The target is a DUF2442 domain-containing protein from Larkinella, possibly just one domain of it. Its site combines loops with parts of helices and strands, and the binder is a helical miniprotein of 90 residues.

Target sequence: MLHTIRKIEEVQEGHRIVCRFDEDEKRLVDLKPLLRRLDQTPVIQRLWDGNYFREVFLDDYGTLAWDNGVDFCPDVLYAHSLPFPPKNQQKKTV

Starting binder: MSKELIKYFYESYLEIMEKLGFEIIGSPLFHKILEIMEENKDKEIEEVVELVKEAIEEKVKLLGLDKSENYEKLIEEMKKLVREVLKASQ

Folding the sequences together gives this model.
């Protein structure tokens, strides 16, 4: 595994989570694109409920999990994340 | 099990899950499978393959994915991979 999550820093509105990955790298993970791609089974659909989403915890192996059994790979979460706080991205921003 | 074999196993696991449309199934199942294999290394290979199959089935059913198009192929590909890794670990 290339990445692990060491800490959940903050659960934001809109299904975003600020996480510390390996080497203290802080990133904003956006779960919406991941949730949209998935089969919308009742278990998976529950994560759309913001109150339930906030019950996320860090599992023993360094990923995000919920007590109904939904989890992810930390490498997938990293790929759906941005540096946090946001850096000046040129357009380049530019 | 060597670190190199575990790396091969993990990379192959991810490839199978992505290819067959099960990429939602995250790394906790992989670690459960490793635990089963380590705890049962004194058993016959096919017995361990069945225990791993049961863990995969449990996770797939928990998520409501047991009616998914490639479910049977997922089981077969995972059994082949686990069998391969167990043989290599002997």
């Amino acid at each position: 595994m290339l990445h692990t999550i060491r800490k959940i820093e903050e659960v934001q509105e809109g299904h975003r989570i600020v996480c510390r990955f390996d080497e203290d790298e802080k990133r904003l993970v956006d779960l919406k694109p991941l949730l949209r791609r998935l089969d919308q089974t009742p278990v998976i659909q529950r994560l759309w409920d913001g109150n339930y989403f906030r019950e996320v915890f860090l599992d023993d192996y360094g990923t995000l999990a919920w007590d109904n059994g939904v989890d992810f790979c930390p490498d997938v979460l990293y790929a759906h994340s941005l540096p946090f706080p946001p850096k000046n991205q040129q357009k380049k921003t530019v | 099990m060597s670190k190199e074999l575990i790396k091969y196993f993990y990379e192959s696991y991810l490839e199978i899950m992505e290819k067959l449309g099960f990429e939602i199934i995250g790394s906790p199942l992989f670690h459960k499978i490793l635990e089963i294999m380590e705890e049962n290394k004194d058993k016959e290979i096919e017995e361990v393959v069945e225990l791993v199959k049961e863990a995969i089935e449990e996770k797939v059913k928990l998520l409501g994915l047991d009616k998914s198009e490639n479910y049977e192929k997922l089981i077969e590909e995972m059994k082949k991979l686990v069998r391969e890794v167990l043989k290599a670990s002997q």

All structures and binding effects here are model predictions, not experimental findings. Each variant edits the best binder so far, called the template, and is compared with it. A template stays in place until a variant outranks it.

What does Leu62→Phe do in the binder's third helix, where leucine grazes target Val43, Asn68 and Gly69? Predicted binding is reduced. The ring rests against Asn68 and Gly69, but binder contacts with target Met1, Asp39 and Cys73 are lost, which may outweigh the gain.

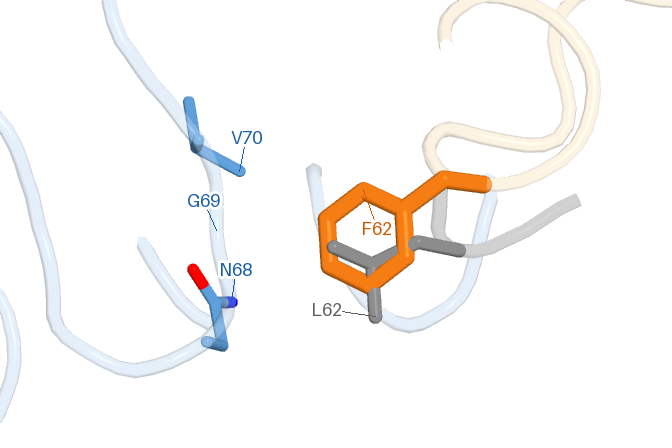
Leu62→Phe beside target Asn68, Gly69 and Val70, with the old side chain gray, the new one orange and target residues blue. Here and below, any dashes link polar atoms that lie close in one sampled model; only those that persist from model to model count as bonds in the text.

How does Leu63→Phe fare, given that leucine contacts target Val70 and its backbone hydrogen-bonds to Thr41? It ranks lower. Phenylalanine reaches target Leu38, Ile44, Val70 and Phe72, but the binder moves and loses hydrogen bonds to Thr41, Asp71 and Asp75. The ring probably fits only by displacing the binder.

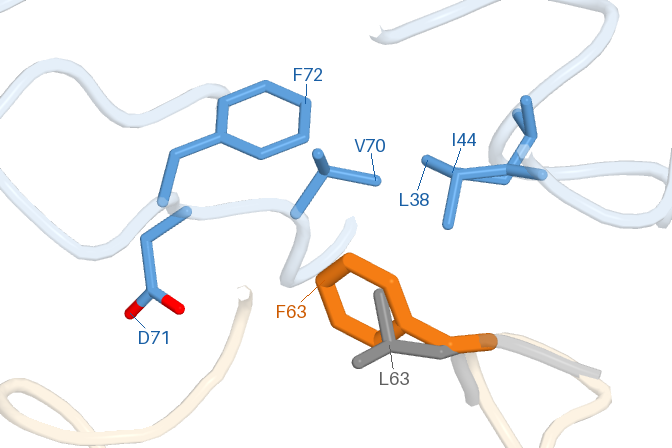
Leu63→Phe near target Leu38, Ile44, Val70 and Phe72, with the old binder laid onto the new pose.

What follows from Ser27→Phe + His31→Trp + Lys59→Ser? Ser27 touches target Met1 and Cys73, and His31 touches Met1 and Tyr61. Lys59 forms a salt bridge with target Asp71 and a hydrogen bond to the Gly69 backbone. The predicted effect is strongly negative, and no reliable binding position emerges. Crowding or the missing salt bridge could be responsible.

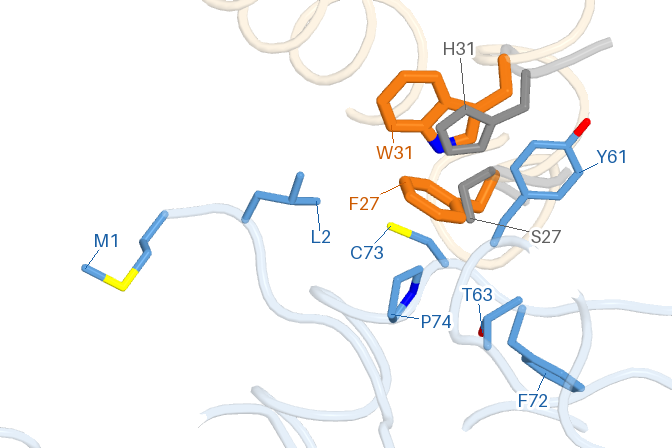
Ser27→Phe and His31→Trp near target Met1, Tyr61 and Cys73.

What about Gly26→Glu + Leu62→Tyr? The Gly26 backbone hydrogen-bonds to target Asp71, while Leu62 brushes Val43, Asn68 and Gly69. This variant ranks far lower and cannot be placed with confidence. Glutamate may repel Asp71, though the tyrosine could also contribute.

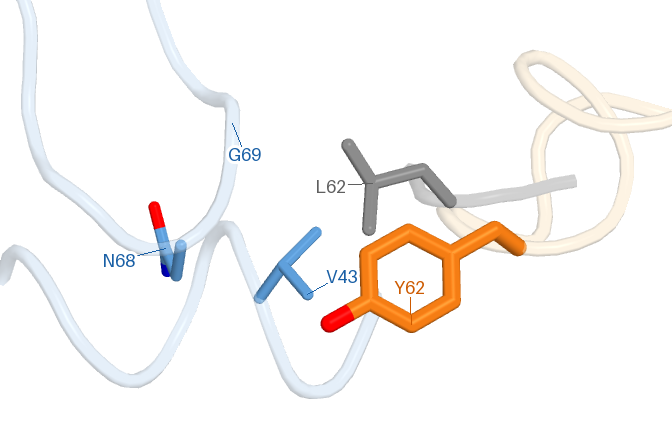
Leu62→Tyr beside target Val43, Asn68 and Gly69.

How does the complex respond to Ile25→Lys + His31→Asn + Lys59→Tyr? Ile25 skims target Asp71 and Cys73, His31 meets Met1 and Tyr61, and Lys59 holds Asp71 and Gly69. The edits are predicted to destabilize it greatly, leaving the docking uncertain. Removing Lys59 is again a possible cause, but never an isolated one.

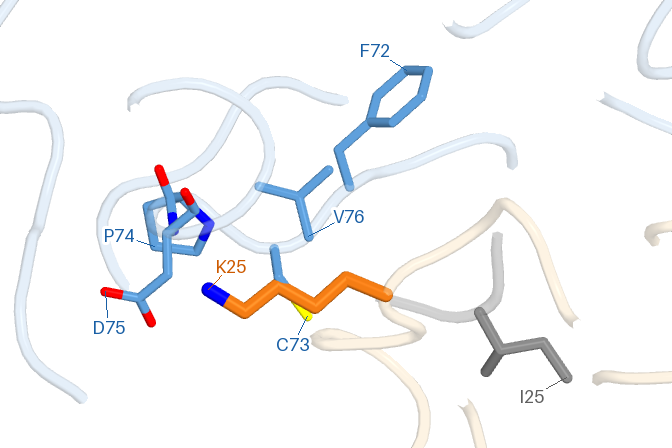
Ile25→Lys near target Phe72, Cys73 and Asp75, with the variant laid onto the earlier design's pose.

What comes of Ser27→Tyr + His31→Met + Leu65→Glu? The old residues touch target Met1 and Cys73, Met1 and Tyr61, and Asp39 and Thr41, respectively. Predicted binding is sharply reduced. In a displaced binder, Tyr27 meets target Leu2, Tyr61 and Pro74, Met31 keeps Tyr61, and Glu65 only grazes Leu38. Hydrogen bonds to Asp71 and Asp75 disappear. Glutamate plausibly suits a spot near Asp39 poorly, and tyrosine may be too bulky.

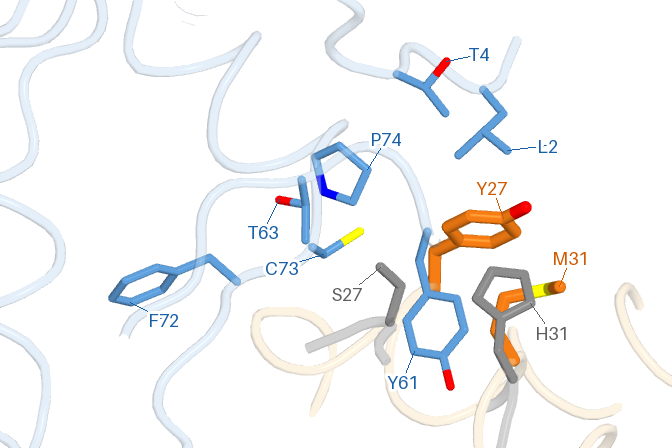
Ser27→Tyr and His31→Met near target Leu2, Tyr61 and Pro74.

What happens with Ile25→Leu + Ser27→Leu + Leu65→Phe? Ile25 lightly touches target Asp71 and Cys73, Ser27 lies against Met1 and Cys73, and Leu65 against Asp39 and Thr41. The combination is expected to enhance affinity and becomes the template. Leu27 contacts target Tyr61 and Pro74, Phe65 adds Leu38 and Ile44 to its position's partners, and Leu25 just brushes Cys73. Burying more nonpolar surface at two separate patches is the likely benefit.

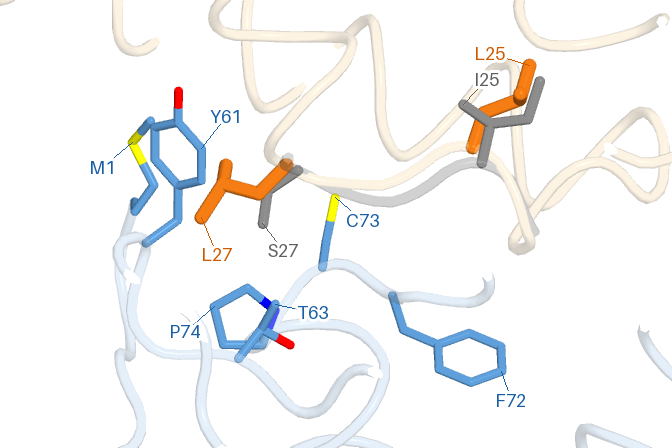
Ser27→Leu and Ile25→Leu near target Tyr61, Cys73 and Pro74.

What does the reversal Leu27→Ser do, where leucine sits against target Tyr61 and Pro74? It ranks far lower. Serine makes only glancing contact with target Met1, Cys73 and Pro74, the binder slips, and its Tyr10 loses target Cys73 and Asp75. This single edit shows that Leu27 matters to the template, probably by filling a nonpolar space.

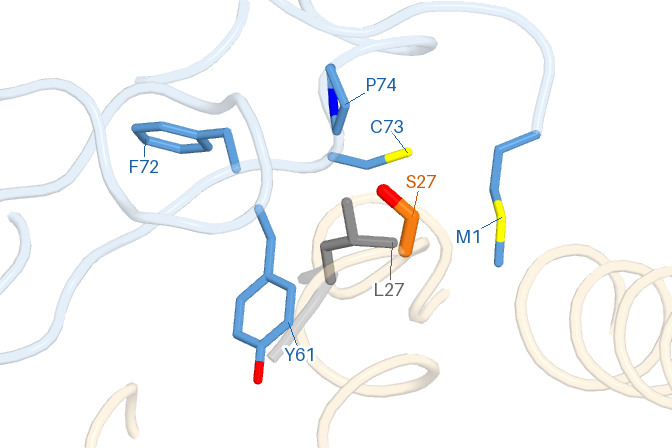
Leu27→Ser beside target Met1, Tyr61, Cys73 and Pro74.

And Leu27→Arg, at that same contact with target Tyr61 and Pro74? It is expected to reduce affinity substantially. Arginine gains a salt bridge with target Asp75 and hydrogen bonds to Thr4 and the His3 backbone. However, it leaves Tyr61, the binder moves, and binder Tyr10 and Leu14 lose target Cys73. The polar bonds apparently cannot replace the nonpolar fit.

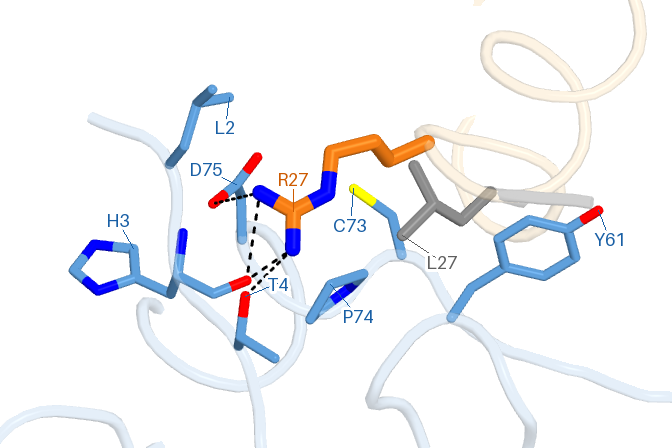
Leu27→Arg among target His3, Thr4, Tyr61, Pro74 and Asp75.

Where does Ile24→Arg + Gly26→Ile + Pro28→Phe lead? Ile24 contacts target Leu38, Ile44, Val70 and Phe72, Gly26 skims Asp71, Phe72 and Cys73, and Pro28 meets Tyr61 and Asp71. The predicted effect is strongly negative. The binder docks differently, with Arg24 against target Leu38, Phe28 against Leu38 and Phe72, and Ile26 grazing Cys73 and Val76. Three larger side chains probably overfill this stretch.

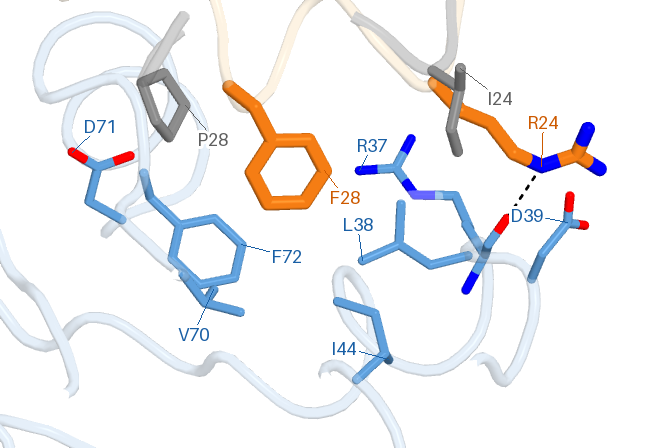
Ile24→Arg and Pro28→Phe near target Leu38, Val70 and Phe72, with the old binder laid onto the new pose.

What does Leu25→His change, when leucine only brushes target Cys73? Predicted binding is greatly reduced. Histidine contacts target Leu38 and hydrogen-bonds to the Asp71 backbone, while binder Tyr10, Leu14 and Glu23 lose target Cys73, Asp75 and Leu34, respectively. Its new interactions may pull the binder's loop out of place.

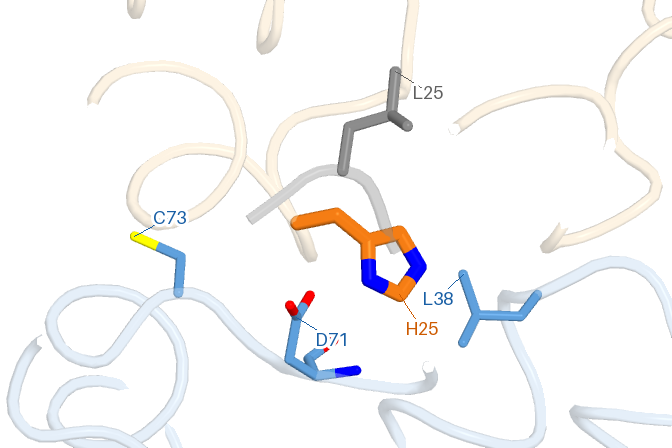
Leu25→His beside target Leu38, Asp71 and Cys73.

How does Gly26→Ser + Leu27→Pro + Phe30→Trp compare? Gly26 skims target Asp71, Phe72 and Cys73, Leu27 contacts Tyr61 and Pro74, and Phe30 has no stable partner on the target. The variant ranks far lower. The binder moves, with Pro27 keeping only target Pro74, Ser26 grazing Cys73 and Trp30 still making no lasting contact. Losing leucine's reach to Tyr61 probably contributes.

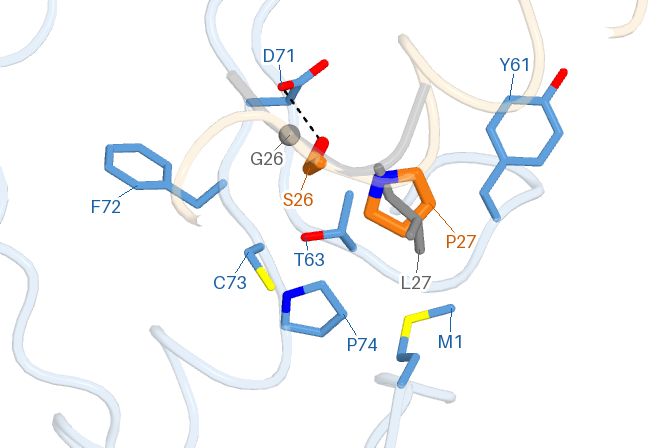
Leu27→Pro and Gly26→Ser near target Tyr61, Asp71, Cys73 and Pro74.

What is the effect of Glu11→Arg + Ser68→Arg? Glu11 has no consistent target contact, and Ser68 hydrogen-bonds to target Asp39. The pair is predicted to destabilize the complex markedly. Arg68 forms a salt bridge with Asp39 and Arg11 finds no partner, while binder Leu63, Phe65 and Tyr10 lose packing against target Val43, Ile44 and Asp75, respectively. The long Arg68 may disturb its nonpolar neighbors.

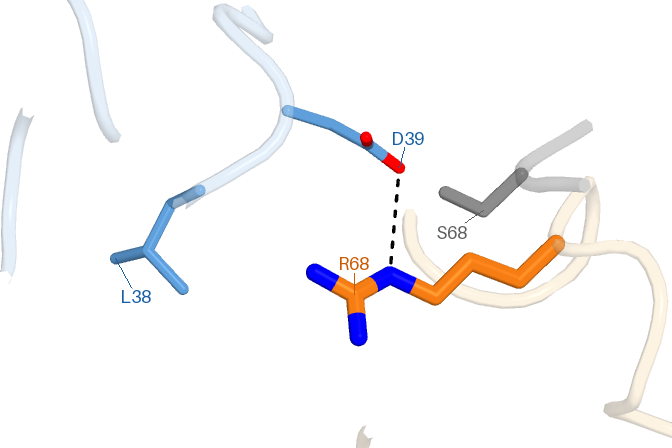
Ser68→Arg beside target Leu38 and Asp39.

What does Gly21→Pro do in a binder loop, where glycine lightly touches target Leu38? It is predicted to stabilize the complex, and the variant becomes the template. Proline rests against target Arg37. Besides adding contact surface, its ring restricts the backbone and may hold the loop in a shape suited to binding.

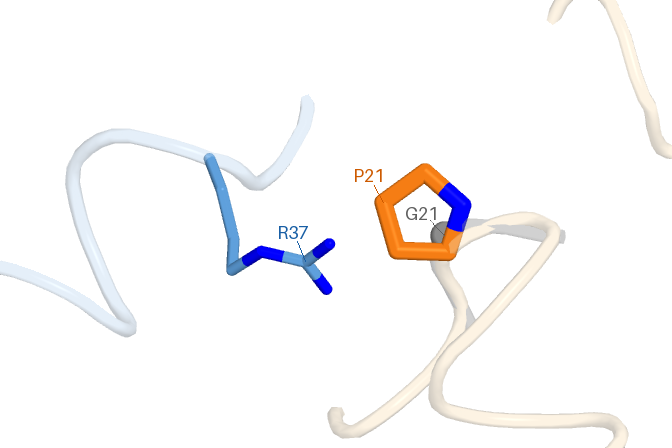
Gly21→Pro beside target Arg37.

How does Ile24→Ala + Lys87→Arg turn out? Ile24 lies against target Leu38, Ile44, Val70 and Phe72, while Lys87, in the fourth helix, has no regular target contact. Predicted binding is improved, making this the template. Ala24 only skims those residues and Asp71, Arg87 finds no partner, and binder Leu14 and Leu63 lose target Asp75 and Val43. The contacts do not explain the gain, and neither edit can be credited alone.

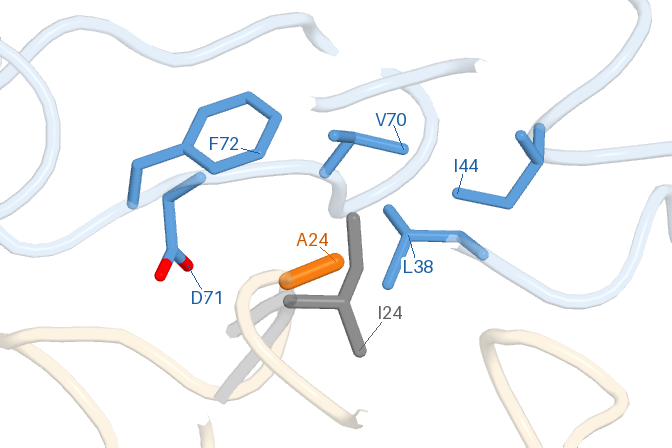
Ile24→Ala near target Leu38, Ile44, Val70 and Phe72.

What results from Glu18→Asp + Phe22→Tyr? Glu18 has a backbone hydrogen bond with target Arg37, and Phe22 grazes Leu38. The variant ranks lower. Asp18 keeps that bond and adds a salt bridge with Arg37, and Tyr22 still grazes Leu38. A backbone hydrogen bond to target Asp71 passes from binder Gly26 to Leu27. The loop may rearrange, but the contacts offer no clear cause.

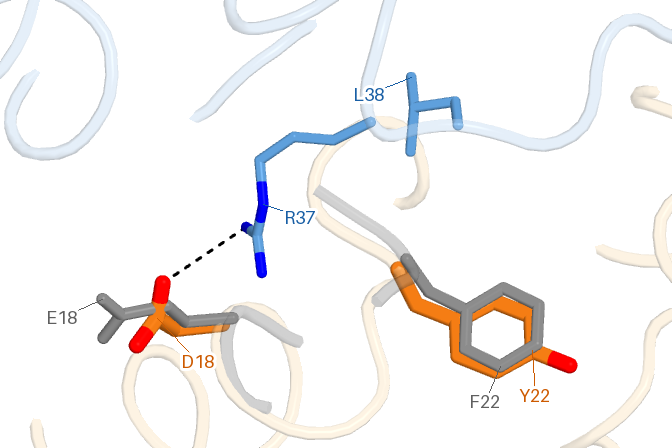
Glu18→Asp and Phe22→Tyr beside target Arg37 and Leu38.

What about Tyr13→Phe + Leu63→Met? Tyr13 contacts target Cys73, while Leu63 contacts Val70 and hydrogen-bonds to Thr41 through its backbone. The predicted effect is negative. Met63 keeps both interactions and adds target Val43, but Phe13 largely loses Cys73. That loss, or methionine's greater flexibility, could account for the drop.

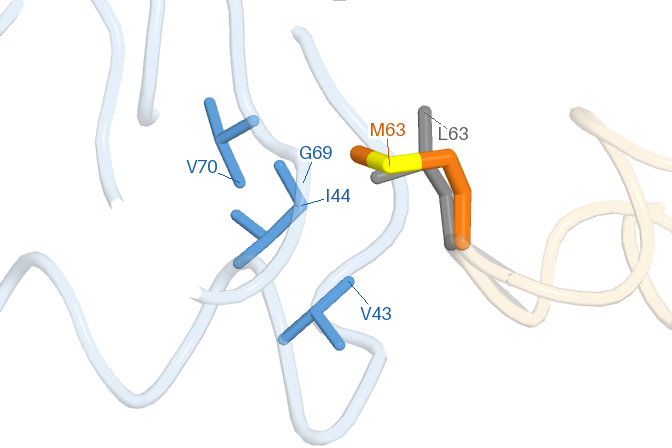
Leu63→Met near target Val43, Ile44 and Val70.

What happens with Gly64→Ile, where glycine brushes target Thr41? It is expected to reduce affinity severely, and no dependable docking is found. Glycines just after a helix often adopt backbone angles that branched residues resist, so isoleucine may distort the turn between binder Leu63 and Phe65.

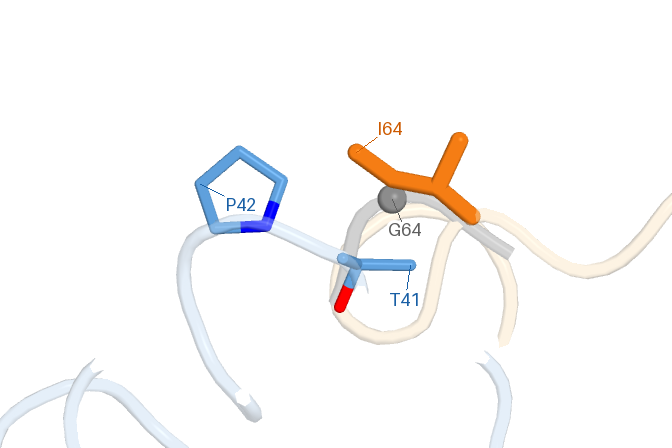
Gly64→Ile beside target Thr41 and Pro42.

How does Leu25→Glu + His31→Tyr + Phe65→Trp fare? Leu25 skims target Asp71 and Cys73, His31 contacts Tyr61, and Phe65 lies against Leu38, Asp39, Thr41 and Ile44. It ranks far lower, and its position on the target is unresolved. A negative charge near Asp71 or crowding by either larger ring could be the cause.

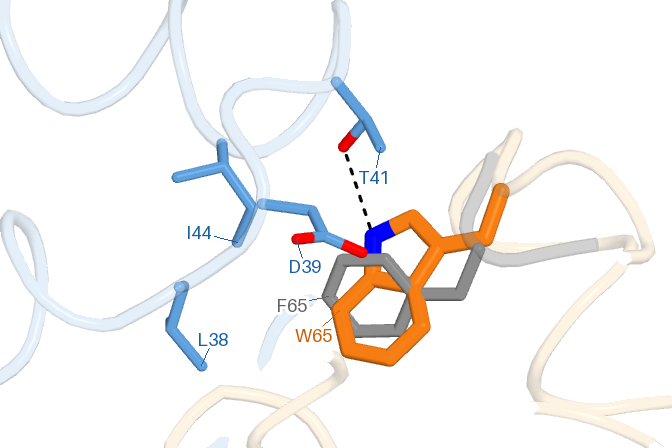
Phe65→Trp near target Leu38, Asp39, Thr41 and Ile44.

The best design overall carries Gly21→Pro + Ile24→Ala + Ile25→Leu + Ser27→Leu + Leu65→Phe + Lys87→Arg. It ranks far higher than the starting binder, and its interface is predicted with confidence.

Final binder: MSKELIKYFYESYLEIMEKLPFEALGLPLFHKILEIMEENKDKEIEEVVELVKEAIEEKVKLLGFDKSENYEKLIEEMKKLVREVLRASQ

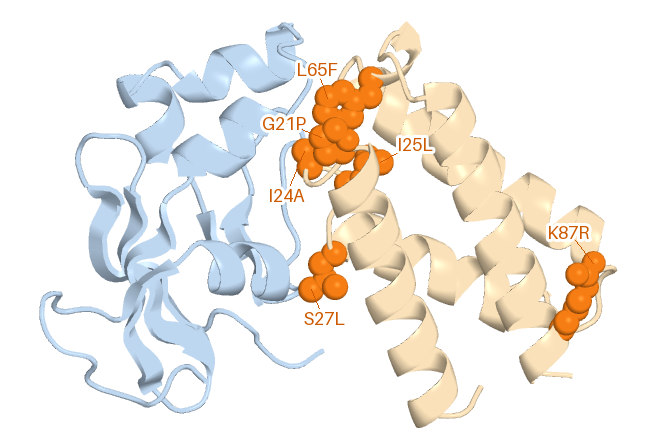
The final complex, with the target pale blue, the binder pale orange and side chains that differ from the start shown as orange spheres.

For this target, the predictions favor well-sized nonpolar side chains at two patches. Binder position 27 does best with leucine, against target Met1, Tyr61, Cys73 and Pro74, flanked by binder Pro28 and His31. At the other patch, binder Leu63 meets target Val70 and Thr41, while Phe65, introduced alongside other edits, covers Leu38, Asp39, Thr41 and Ile44. Binder Tyr10, Tyr13 and Leu14 gather around target Cys73.

The favored design also keeps polar links from binder Tyr10 to target Asp75, Gly26 and Lys59 to Asp71, Glu23 to Arg37, and Ser68 to Asp39. Its loops have proline at 21, leucine at 25 and glycine at 26 and 64, and alanine suffices at 24.

The predictions disfavor serine or arginine at binder position 27, histidine at 25, phenylalanine at 62 or 63, and isoleucine at 64. Combinations that remove Lys59 or put glutamate near the target's aspartates also rank poorly. Above all, they give no reward for a new salt bridge or a larger side chain that costs the binder its existing contacts.